User: The target is a DUF2508 family protein from an unclassified Lachnospiraceae bacterium, possibly just one domain of it.

Target sequence: MIFSSRGKKEQALPCFQNDVRAELTELKQRMNEAYARLDYTTDPMLIDSCIYEINATSLRYEYLLGQLKKL

Starting nanobody: QVQLQESGGGLVQAGGSLRLSCAASGTDFSRSRFGWYRQAPGKEREFVATIFNTVLIKYADSVKGRFTISRDNAKNTVYLQMNSLKPEDTAVYYCAVKERPSGTRPDEYDYWGQGTQVTVSS

Where does the nanobody sit?

Expert: On a helical surface, where the target's hydrophobic M31, Y35, L38, I47, I51 and I54 lie among acidic D39, D48 and E62. All structures and binding outcomes here are computed, not measured. Numbering is sequential along each chain, with no antibody scheme. Edits are always to the binder, and each trial is compared with the working design, the best so far.

User: Sort R100→L + S102→A into a bin: stronger binder, weaker binder or no change.

Expert: Stronger, as predicted, so both edits enter the working design. In CDR3, L100 gives up arginine's salt bridge to the target's D39 but keeps its L38 contact and adds I51, while A102 now rests against D39. The binder's R33 takes over the salt bridge and meets the target's Y35. Leucine plausibly suits this hydrophobic patch, though neither edit is tested alone.

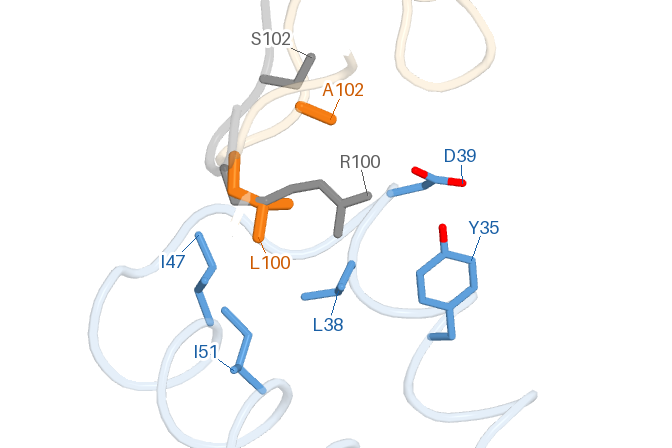
R100→L + S102→A near the target's L38, D39 and I51, with old side chains gray, new ones orange and target residues blue. Only one of the repeated predictions is pictured each time, with dashes for its possible hydrogen bonds; the discussion ignores those that don't recur across predictions.

User: True or false: F52→I + P106→K weakens binding.

Expert: True, and the predicted loss is large. In the working design, F52 in CDR2 lies against the target's Y35 and I54, and P106 in CDR3 against D39. The variant cannot be placed reliably, so its contacts are unknown.

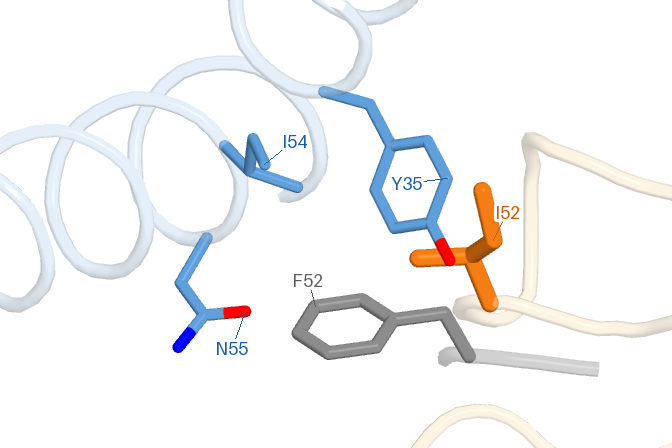
F52→I beside the target's Y35, I54 and N55.

User: Is P101→W + A102→S an upgrade?

Expert: No, a large predicted downgrade. Tryptophan in CDR3 only grazes the target's I47, as proline does, so its bulk seems to buy nothing. Serine loses alanine's contact with the target's D39, and the binder's R33 lets go of Y35 and D39.

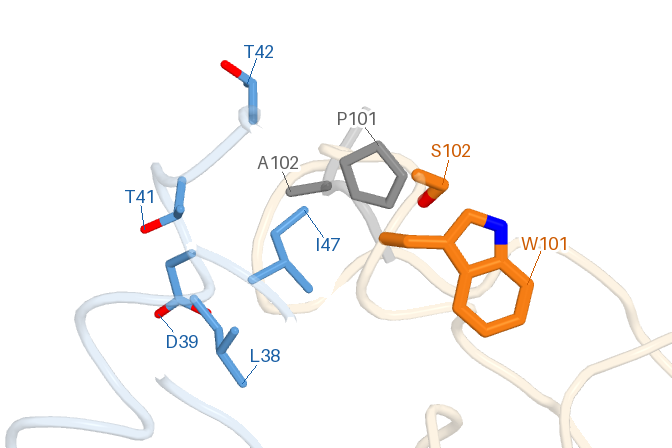
P101→W + A102→S near the target's D39, T41, T42 and I47.

User: Should F52→W + L100→N go into affinity maturation?

Expert: No; the pair is expected to undermine binding badly. No dependable binding arrangement emerges. A larger ring may crowd the target's Y35 and I54, and polar asparagine may suit its L38 and I51 poorly.

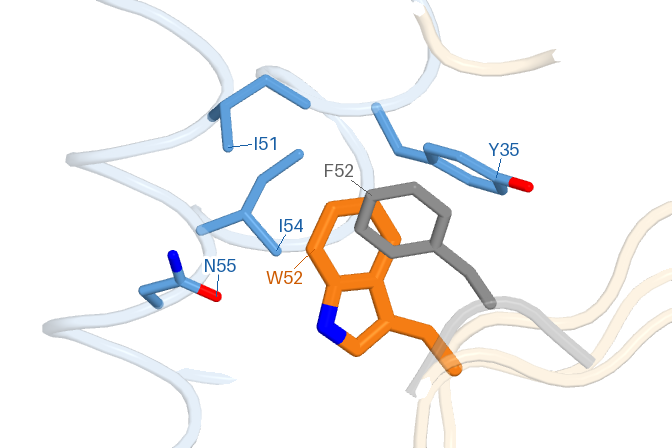
F52→W beside the target's Y35, I51 and I54.

User: Which bin for N53→T + P101→Y: stronger, weaker or unchanged?

Expert: Much weaker, by prediction. In CDR2, T53 still touches the target's S58 but loses asparagine's hydrogen bond, and Y101 only brushes I47. The binder's R33 also releases the target's Y35 and D39, which new contacts elsewhere apparently fail to offset.

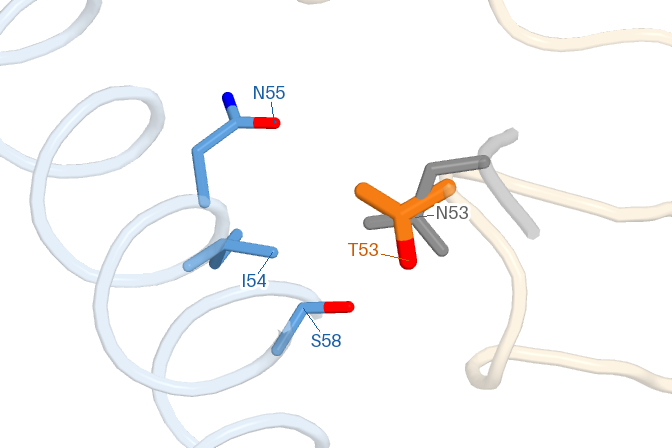
N53→T near the target's I54, N55 and S58.

User: True or false: V55→S + P106→F makes a weaker binder.

Expert: True, far weaker in the prediction. V55 in CDR2 nestles among the target's M31, S58, Y61 and E62, and serine offers less nonpolar surface there. With the variant's position uncertain and P106 also changed, that explanation is tentative.

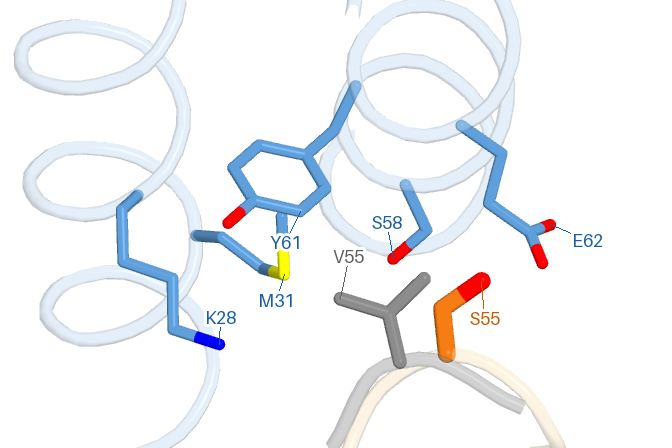
V55→S, overlaid on the earlier design's pose, near the target's M31, S58, Y61 and E62.

User: Is R33→Y + L100→Y an upgrade?

Expert: No, a predicted downgrade. Y100 keeps the target's L38 and I51 and adds I47, so a ring can fit there. But Y33 in CDR1 hardly reaches the target's Y35 and cannot form a salt bridge with D39, a plausible cost.

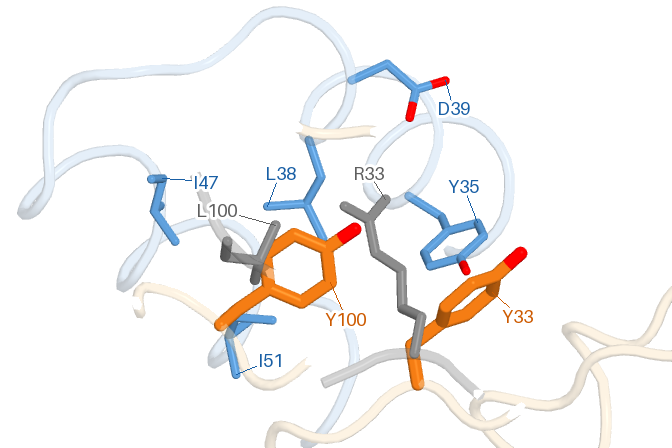
R33→Y + L100→Y near the target's Y35, L38, D39, I47 and I51.

User: Does R33→N + F52→V belong in affinity maturation?

Expert: No; it is predicted to reduce binding. Short, neutral N33 makes no lasting contact, and V52 keeps the target's Y35 but loses I54. The nanobody shifts, and its R31 loses a salt bridge to the target's D48.

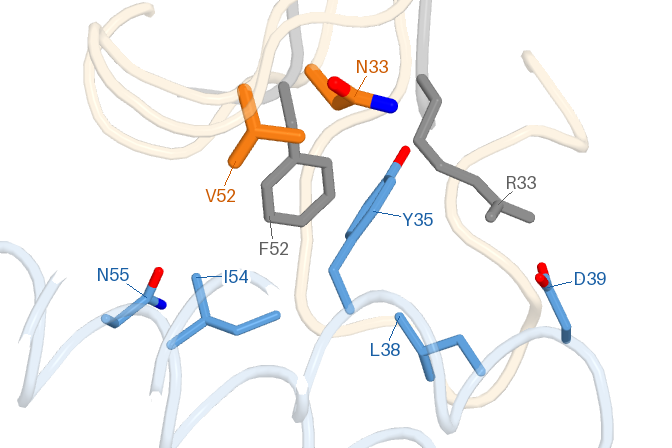
R33→N + F52→V near the target's Y35, D39 and I54.

User: Stronger, weaker or unchanged with V55→I + L100→W?

Expert: Stronger, by prediction, and both edits join the working design. I55 keeps the target's M31, S58 and Y61 and trades E62 for K28. W100 lies against the target's L38 and I47, leaving I51, and hydrogen-bonds to the L38 backbone, which leucine's side chain cannot do. The binder's F52 gains L38 and its L56 gains N32, while its N53 and A102 lose their holds on S58 and D39. Larger side chains may fill both patches better, but the credit cannot be divided.

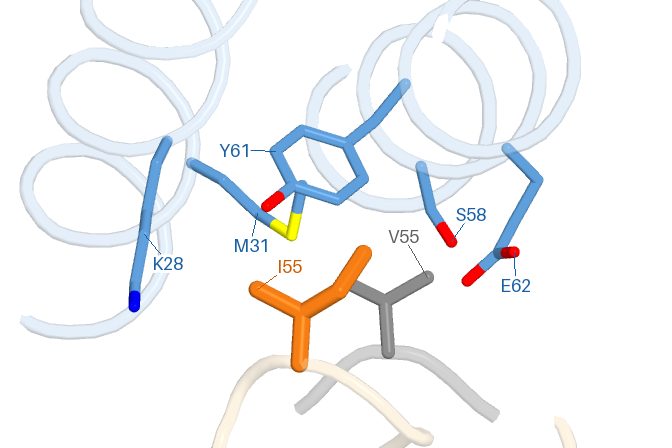
V55→I among the target's K28, M31, S58, Y61 and E62.

User: True or false: F52→L + N53→R weakens binding.

Expert: True, with a steep predicted drop and no trustworthy placement. Leucine removes the ring lying on the target's Y35, L38 and I54, while arginine adds length and charge where N53 only skims the target. Either could be responsible.

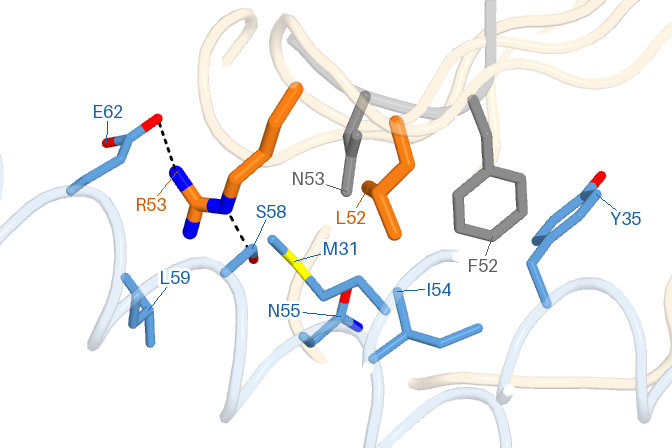
F52→L + N53→R near the target's M31, Y35, I54 and S58.

User: Is F52→L + I55→L an upgrade?

Expert: No, a large computed downgrade. L52 keeps the target's Y35 and I54 but loses L38. L55 keeps most of isoleucine's neighbors, now meeting the target's K28 through a backbone hydrogen bond. The binder's W100 and R33 lose their hydrogen bonds to L38 and Y35, suggesting that even conservative swaps can unsettle other loops.

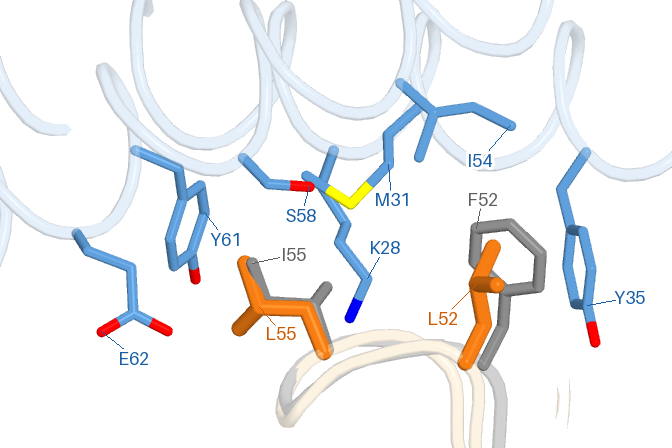
F52→L + I55→L near the target's K28, M31, Y35, I54 and Y61.

User: Should S30→N + W100→L go into affinity maturation?

Expert: No; predicted binding falls sharply. In CDR1, S30 only skims the target and N30 finds no steady partner. L100 loses the hydrogen bond to the target's L38 backbone and only grazes the hydrophobic patch, while the binder's F52 slips off L38. This hints that tryptophan matters, though N30 may contribute.

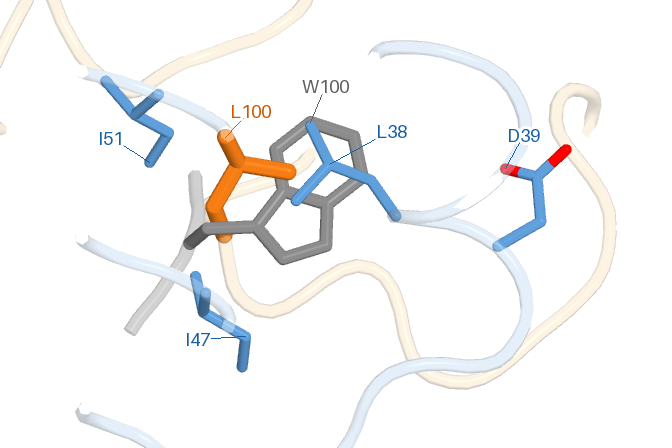
W100→L near the target's L38, I47 and I51.

User: Which bin for S30→V + I55→T: stronger, weaker or unchanged?

Expert: Predicted to be much weaker, with no reliable bound structure. Like serine earlier, threonine at binder position 55 puts a hydroxyl near the target's M31 and Y61, which may prefer hydrocarbon. V30's share is unknown.

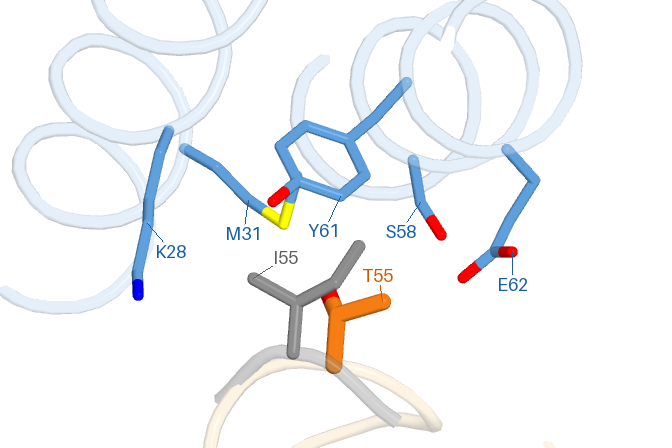
I55→T, overlaid on the earlier design's pose, near the target's K28, M31 and Y61.

User: True or false: S30→A + L56→I makes a weaker binder.

Expert: True, far weaker as modelled. A30 stays at the fringe, near the target's I51. In CDR2, I56 keeps leucine's contacts with the target's M31 and Y35 but loses N32. Such small contact changes do not explain so large a drop.

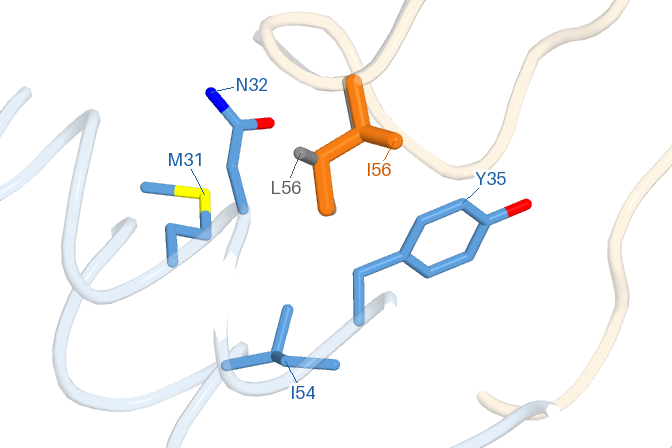
L56→I beside the target's M31, N32 and Y35.

User: Is R31→H + L56→V an upgrade?

Expert: No, a major predicted downgrade. In CDR1, H31 keeps the target's I51, but its salt bridge to D48 becomes a hydrogen bond. Shorter V56 retains only the target's Y35, losing M31 and N32. The binder's R33 also loses its D39 salt bridge, and new hydrogen bonds from its N53 apparently cannot compensate.

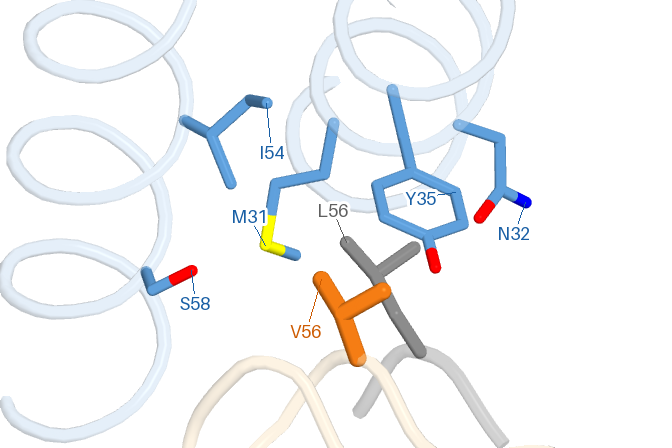
L56→V near the target's M31, N32 and Y35.

User: Should W100→F + P101→Y go into affinity maturation?

Expert: Optional; predicted binding is about the same, so the working design stays. F100 keeps the target's L38 but loses I47 and the backbone hydrogen bond. Y101 now lies along the target's P44, I47 and D48, hydrogen-bonding to D48. Gains and losses may cancel, and since this tyrosine hardly engaged earlier, its fit seems to depend on context.

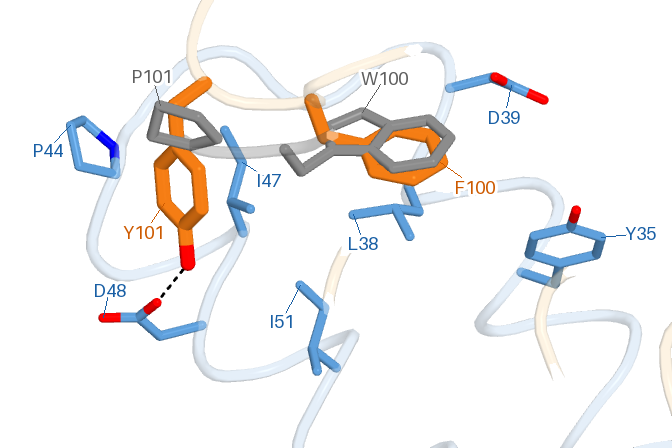
W100→F + P101→Y near the target's L38, P44, I47 and D48.

User: Stronger, weaker or unchanged with R33→L + P101→R?

Expert: Weaker, by prediction. L33 loses arginine's hydrogen bond to the target's Y35 and its salt bridge to D39. R101 only brushes the target's I47, so its charge seems to be no substitute.

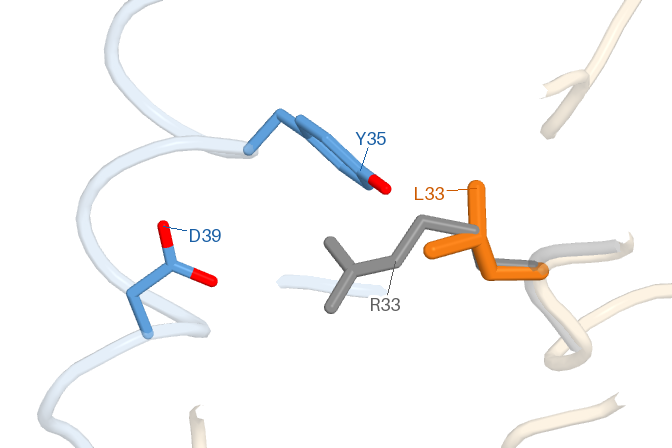
R33→L near the target's Y35 and D39.

User: True or false: S30→Y + L56→G weakens binding.

Expert: True, severely so in the prediction, which finds no convincing placement. Glycine removes the side chain covering the target's M31, N32 and Y35, and tyrosine adds bulk at the rim. Their effects cannot be separated.

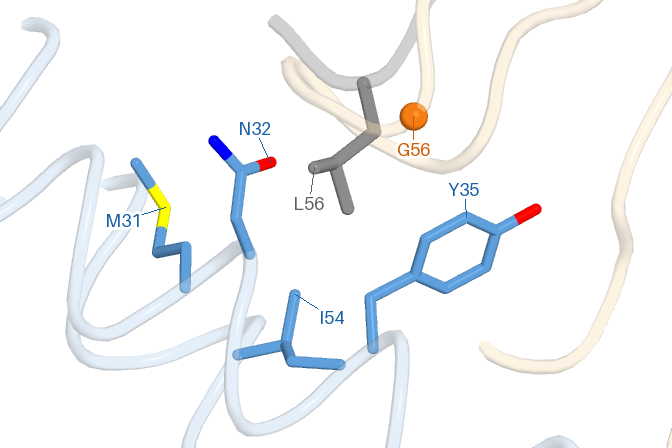
L56→G beside the target's M31, N32 and Y35.

User: Is L56→M + W100→M an upgrade?

Expert: No, a large predicted downgrade, and the variant's contacts are uncertain. Methionine is hydrophobic but flexible, so it may not reproduce leucine's fit on the target's M31 and Y35, or tryptophan's flat ring and hydrogen bond at L38.

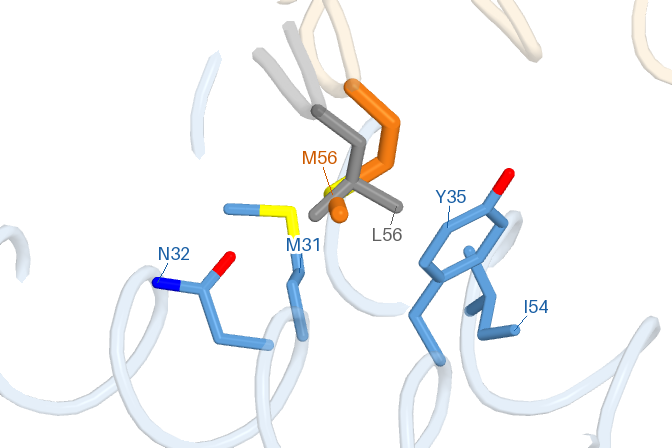
L56→M near the target's M31, N32 and Y35.

User: Which design comes out best?

Expert: The one carrying V55→I + R100→W + S102→A. It is predicted to bind far better than the start, with moderate confidence in its interface.

Final sequence: QVQLQESGGGLVQAGGSLRLSCAASGTDFSRSRFGWYRQAPGKEREFVATIFNTILIKYADSVKGRFTISRDNAKNTVYLQMNSLKPEDTAVYYCAVKEWPAGTRPDEYDYWGQGTQVTVSS

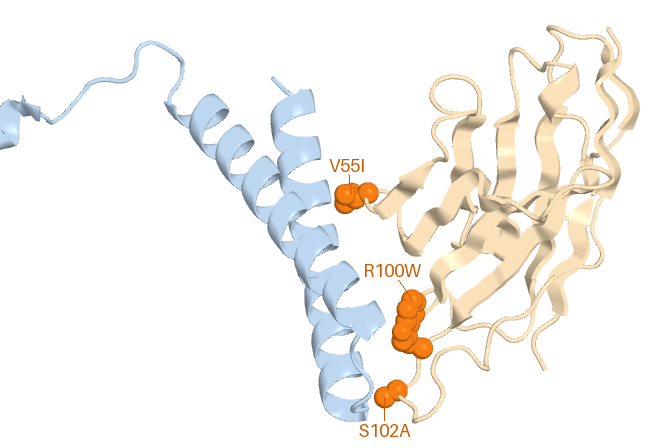
The final complex, with the target pale blue, the binder pale orange and side chains that differ from the start as orange spheres.

User: What does this target want from a binder?

Expert: The predictions favor a hydrophobic center flanked by polar contacts, though paired edits make each preference an inference. In CDR2, they favor F52 against the target's Y35, L38 and I54, I55 against its M31 and Y61, and L56 against its M31, N32 and Y35. Binder position 100 suits a large hydrophobic side chain on the target's L38, with tryptophan adding a backbone hydrogen bond. F100 paired with Y101 does about as well.

Around that center, the binder's R31 and R33 pair with the target's D48 and D39, and its T54 hydrogen-bonds to E62. The predictions argue against removing those arginines, putting small polar residues at binder position 55, or replacing F52 or L56, even with similar hydrophobic side chains.